# Nanobody design against 7,8-dihydroneopterin aldolase

The target was 7,8-dihydroneopterin aldolase from Bacteroidota.

Target sequence: MGLIEVNGIRVYAYHGCLDEEARIGGHFVVDVCVDGDFSAAEHSDELGSTVDYGRVTAIVREQMAVRSKLIEHAAFRVHAALRDAWGPGLHWRVRLTKLRPPIQGDVDQAVYTIEG

Starting nanobody, numbered sequentially along the chain: EVQLVESGGGVVQPGGSLRLSCAASGSSFAPDIAAWYRQAPGKQRELVALINPEDKTDSADSVKGRFTISRVNAKDTVYLQMNSLRPEDTALYYCYMFFMYDIDFDYYWGQGTLVTVSS

All structures and binding effects here were model predictions, and experiments might show otherwise.

## Step 1: p.Met100Thr

Met100 in the binder's CDR3 lay against target Arg10, His27 and Leu99. The predicted consequence of p.Met100Thr was greatly weakened binding. No reliable complex emerged, perhaps because threonine was too short to span those residues. The starting design remained the template.

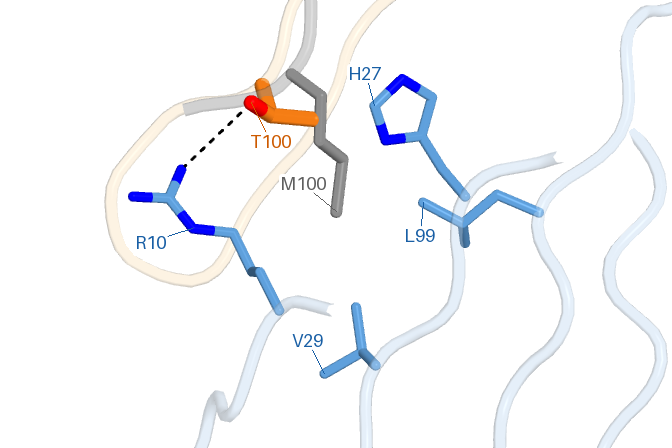
Binder p.Met100Thr (old side chain gray, new orange) with target Arg10, His27, Val29 and Leu99 (blue). These views use one predicted model apiece and draw its polar contacts as dashes; a bond that most other predictions lack is treated as absent in the text.

## Step 2: p.Ile103Thr and p.Tyr107Asp

In CDR3, Ile103 touched target Gly8, while Tyr107 contacted target Val107 and hydrogen-bonded to the target's Gly105 backbone. Against the template, the pair likely lost on binding and was dropped. Its placement was uncertain. Both changes removed nonpolar surface, but neither could be singled out.

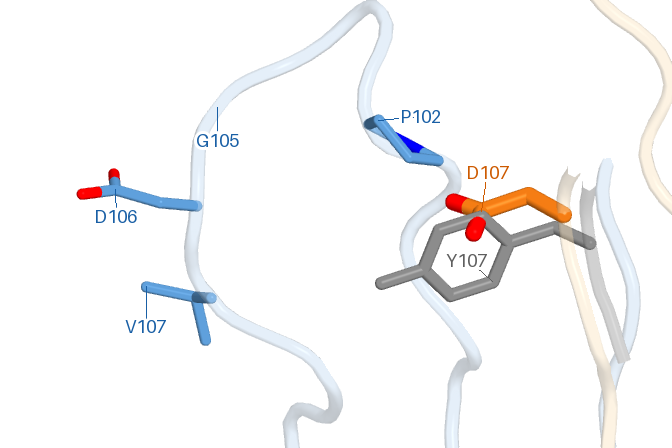
Binder p.Tyr107Asp with target Pro102, Gly105, Asp106 and Val107.

## Step 3: p.Asp58Tyr and p.Asp102Gly

Asp58 in CDR2 formed a salt bridge with target Arg23, touched Ile24 and sat near the like-charged Glu20. Asp102 in CDR3 grazed target Gly8 and Arg10. The double variant lost much of its predicted affinity and was discarded. Without a dependable pose, the cause stayed unclear.

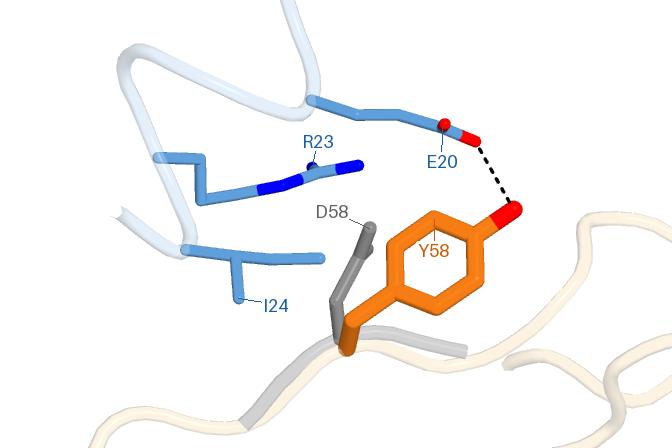
Binder p.Asp58Tyr with target Glu20, Arg23 and Ile24.

## Step 4: p.Ile33Asp

Ile33 in CDR1 rested on target His27. Introduced into the template, p.Ile33Asp produced a gain in predicted binding and was carried forward.

Asp33 hydrogen-bonded to target His27, which lost its contacts with binder Asp32 and Met100. Binder Tyr96 and Phe98 both reached target Arg100, with Tyr96 adding a hydrogen bond. A polar partner for the histidine may have helped CDR3 settle differently.

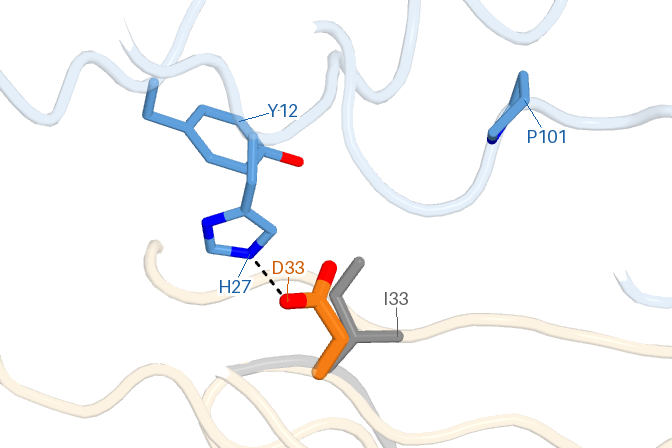
Binder p.Ile33Asp with target Tyr12, His27 and Pro101.

## Step 5: p.Asp58Tyr and p.Tyr107Asp

In the new template, binder Asp58 paired with target Arg23, and binder Tyr107 lay against target Arg100 and Asp108, hydrogen-bonding to the latter. The modelled consequence of the two changes was weakened binding, so the template stood.

Tyr58 contacted target Arg23 and Ile24, and binder Asn52 gained a hydrogen bond to target Tyr14. Asp107 formed a salt bridge with target Arg100, but binder Tyr96 lost hold of that arginine, a possible source of the decline.

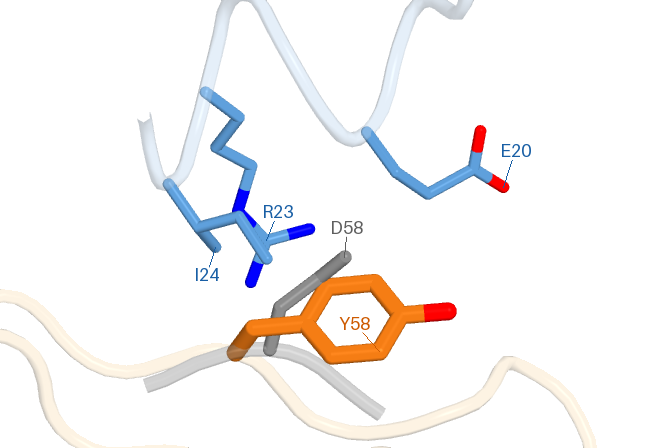
Binder p.Asp58Tyr with target Glu20, Arg23 and Ile24.

## Step 6: p.Tyr107Asp

This step changed only binder Tyr107, the neighbor of target Arg100 and Asp108. Against the template, it likely lost on binding by a wide margin and was rejected.

Asp107 again bridged to target Arg100 while binder Tyr96 let go. The salt bridge apparently could not replace the contacts of two aromatic rings. The milder loss in step 5 suggested that Tyr58 had compensated in part.

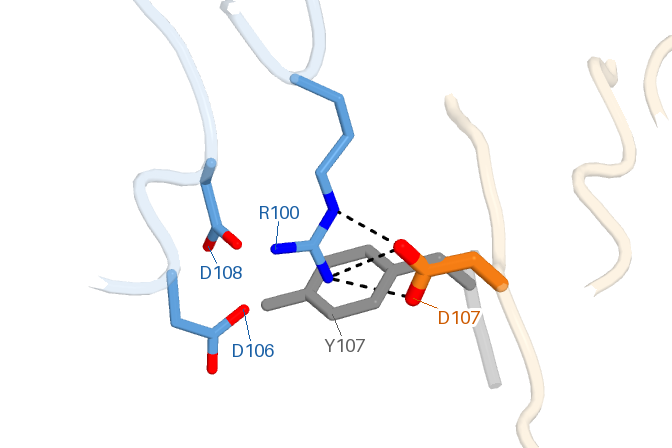
Binder p.Tyr107Asp with target Arg100, Asp106 and Asp108.

## Step 7: p.Phe98Thr

Phe98 in CDR3 was nestled against target His27, Leu99 and Arg100. The p.Phe98Thr variant suffered a large drop in computed affinity and was not kept. It could not be placed with confidence, and a small polar residue probably left the ring's space unfilled.

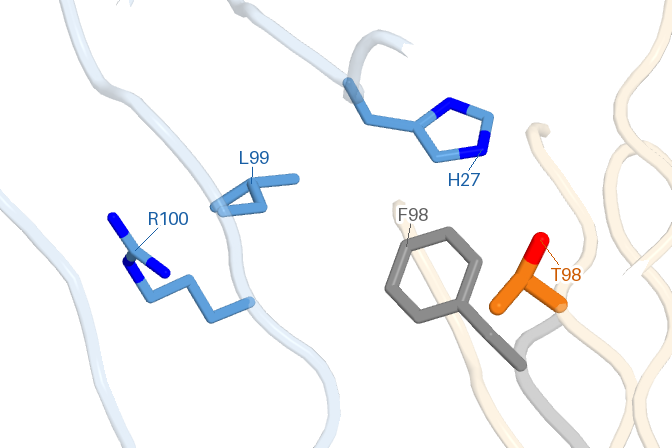
Binder p.Phe98Thr with target His27, Leu99 and Arg100.

## Step 8: p.Phe98Tyr

This change added a hydroxyl to the same binder ring beside target His27, Leu99 and Arg100. In the template, it produced a steep loss in predicted binding and was discarded. No trustworthy pose resulted. Aromatic character seemed insufficient, and the hydroxyl may have lacked room or a partner.

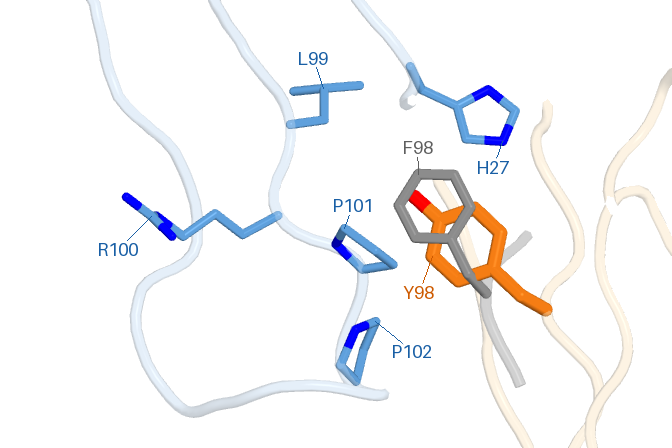
Binder p.Phe98Tyr with target His27, Leu99, Arg100, Pro101 and Pro102.

## Step 9: p.Leu50Ile and p.Asp58Tyr

In CDR2, Leu50 touched target Ile24 and Asp58 held its salt bridge to target Arg23. The predicted consequence was strengthened binding, and both changes entered the template.

Ile50 kept the Ile24 contact, while Tyr58 spread across the target helix at Glu20, Arg23 and Ile24. Binder Glu54 lost a hydrogen bond to target Tyr14. Broader coverage by an uncharged ring plausibly helped, although neither change was tested alone.

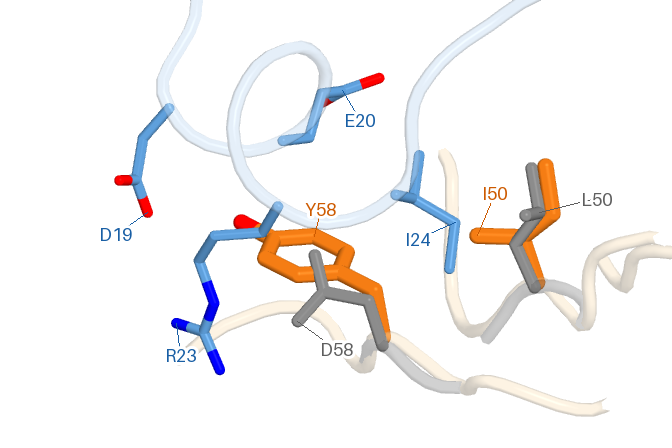
Binder p.Asp58Tyr and p.Leu50Ile with target Asp19, Glu20, Arg23 and Ile24.

## Step 10: p.Lys56Arg and p.Asp102Gly

Lys56 in CDR2 hydrogen-bonded to the backbone of target Arg23. Binder Asp102 held target Arg10 through a salt bridge and a backbone hydrogen bond. Against the template, the pair likely tied on binding and was not adopted.

Arg56 only brushed target Tyr14, Arg23 and Ile24. Gly102 kept its backbone bond to target Arg10, while binder Tyr101 lost its own. The missing polar contacts apparently mattered little overall.

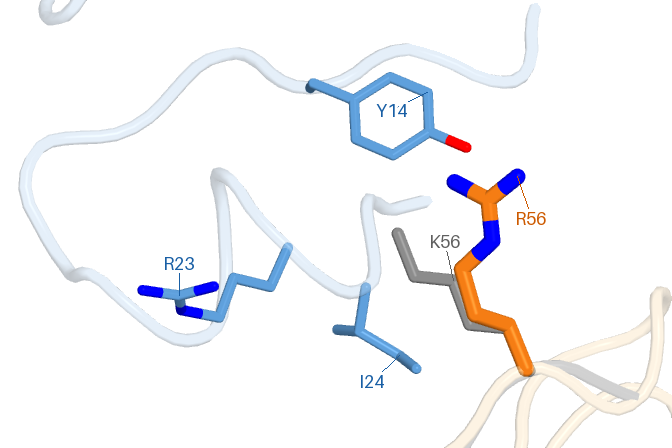
Binder p.Lys56Arg with target Tyr14, Arg23 and Ile24.

## Step 11: p.Asp102Gly

Here binder Asp102, the salt-bridge partner of target Arg10, was changed alone. The variant roughly kept its predicted affinity, and the template stayed.

The bridge and binder Tyr101's backbone bond disappeared, but Gly102's backbone bond held. Binder Met100 and Ile103 picked up target His27 and Gly8, respectively, which may have balanced the losses.

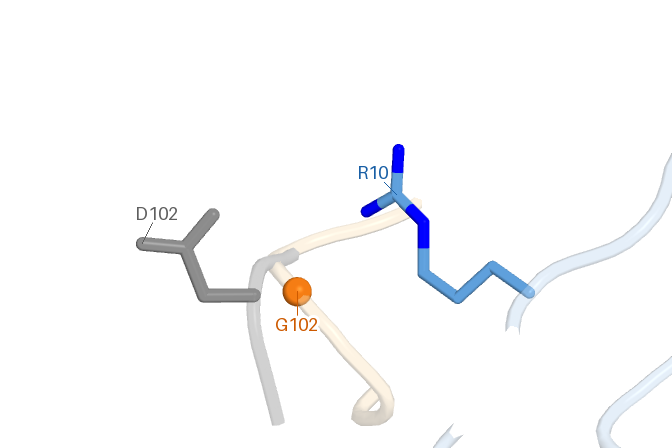
Binder p.Asp102Gly with target Arg10.

## Step 12: p.Phe98Leu

Binder Phe98 still touched target His27, Leu99 and Arg100. Introduced into the template, p.Phe98Leu produced a large loss in modelled binding and was set aside.

Leu98 reached only His27, which binder Met100 also now touched. Together with the threonine and tyrosine results, this suggested that the site needed phenylalanine's shape as well as its hydrophobicity.

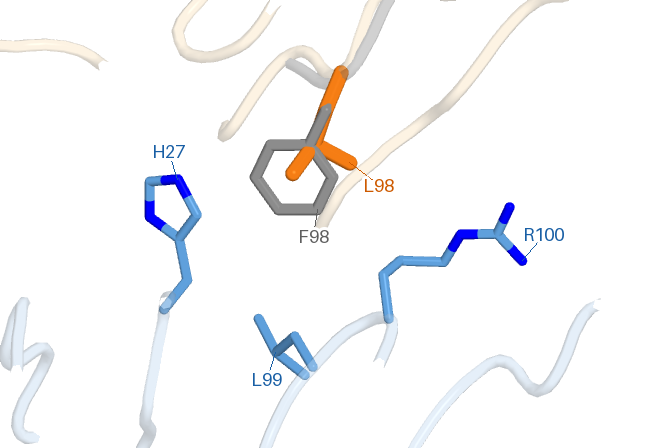
Binder p.Phe98Leu with target His27, Leu99 and Arg100.

## Step 13: p.Pro53Gln and p.Tyr101Met

Pro53 in CDR2 leaned on target Tyr12, and Tyr101 in CDR3 bonded to target Arg10 through its backbone. The expected consequence was preserved binding, and neither change was retained.

Gln53 and Met101 reproduced those contacts, and binder Met100 gained target His27. Position 101 probably tolerated the swap because its bond did not use the side chain.

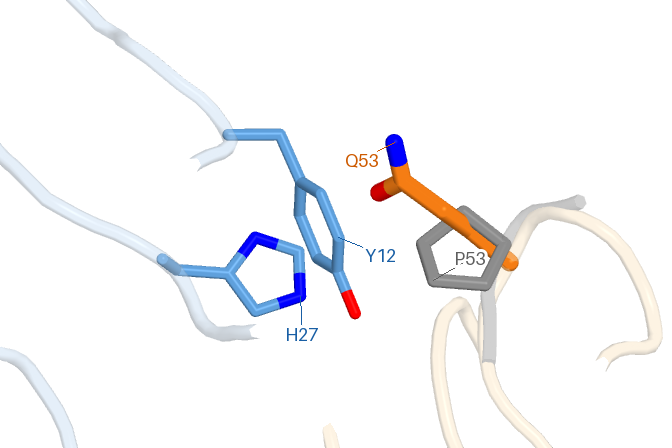
Binder p.Pro53Gln with target Tyr12 and His27.

## Step 14: p.Pro53Phe and p.Asp102Gly

Binder Pro53 touched target Tyr12, and binder Asp102 was paired with target Arg10. Against the template, the two changes likely won on binding, and both were carried forward.

Phe53 contacted target Tyr12 and His27, and binder Met100 also reached His27. Gly102 only skimmed target Arg10, and binder Tyr101 lost its backbone bond. Since p.Asp102Gly alone had been neutral, the gain probably came from Phe53 spanning two target rings.

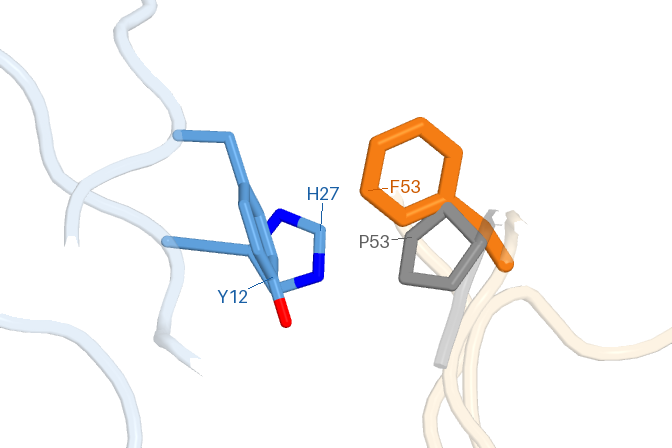
Binder p.Pro53Phe with target Tyr12 and His27.

## Step 15: p.Lys56Arg and p.Tyr58Ser

Binder Lys56 bonded to the target's Arg23 backbone and touched Ile24, while binder Tyr58 covered target Asp19, Glu20, Arg23 and Ile24. This variant lost predicted affinity and was dropped.

Arg56 hydrogen-bonded to target Tyr14. Ser58 bonded to target Arg23 and touched Ile24, but no longer reached Asp19 or Glu20. Binder Leu47 lost target Glu20, and binder Phe53 lost target His27. Shrinking residue 58 seemed the likelier cause, as Arg56 had been tolerated in step 10.

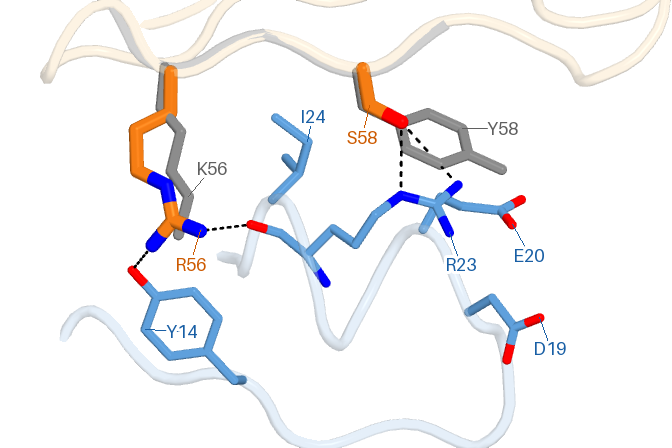
Binder p.Tyr58Ser and p.Lys56Arg with target Tyr14, Asp19, Glu20, Arg23 and Ile24.

## Step 16: p.Tyr96Lys

Tyr96 in CDR3 lay against target Arg100 and hydrogen-bonded to it. In the template, p.Tyr96Lys produced a severe loss in computed binding and was rejected.

Lys96 scarcely met the arginine, plausibly because of charge repulsion. Framework contacts also vanished: those of Gln44 and Arg45 with target Gln104, and that of Leu47 with target Glu20.

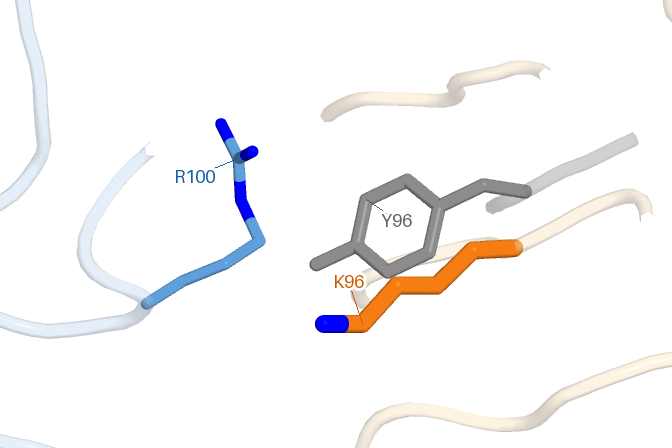
Binder p.Tyr96Lys with target Arg100.

## Step 17: p.Phe98Gln and p.Gly102Ser

Binder Phe98 contacted target His27 and Arg100, and binder Gly102 grazed target Arg10. The predicted consequence was greatly weakened binding, so the template stood. No credible pose was found. Earlier results at position 98 pointed to the missing phenylalanine, though Ser102 was not tested separately.

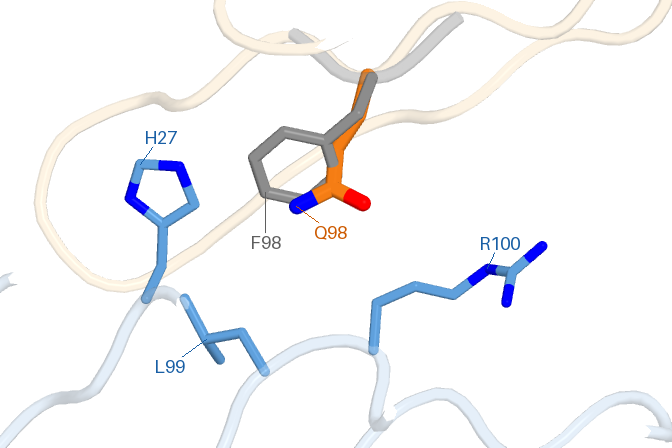
Binder p.Phe98Gln with target His27, Leu99 and Arg100.

## The final design

The best design came from step 14 and carried p.Ile33Asp, p.Leu50Ile, p.Pro53Phe, p.Asp58Tyr and p.Asp102Gly. It was predicted to bind far better than the start, with a confidently modelled interface. Two of its changes had fared badly together in step 3, so their effect appeared to depend on the surrounding sequence.

Final sequence: EVQLVESGGGVVQPGGSLRLSCAASGSSFAPDDAAWYRQAPGKQRELVAIINFEDKTYSADSVKGRFTISRVNAKDTVYLQMNSLRPEDTALYYCYMFFMYGIDFDYYWGQGTLVTVSS

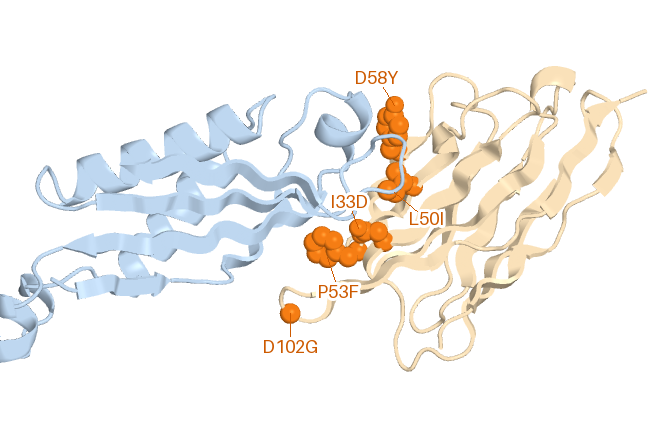
The final complex, with the target pale blue, the binder pale orange and side chains that differ from the start as orange spheres.

## What the predictions favored

The predictions favored binder aromatics around target Arg100: Tyr96, Phe98 and Tyr107, the last also bonding to target Asp108. Around target His27, they favored the hydrogen-bonding Asp33, the long nonpolar Met100 and a Phe53 ring shared with target Tyr12. On the target helix from Asp19 to Ile24, they preferred a broad Tyr58 alongside the aliphatic Ile50. Binder positions 56, 101 and 102 appeared more forgiving.

The predictions disfavored every tested replacement of binder Phe98, even tyrosine, as well as threonine at 100 and lysine at 96. They also went against trading a well-seated ring for a small polar residue at 107 or, less certainly, 58, even when that brought a new salt bridge or hydrogen bond.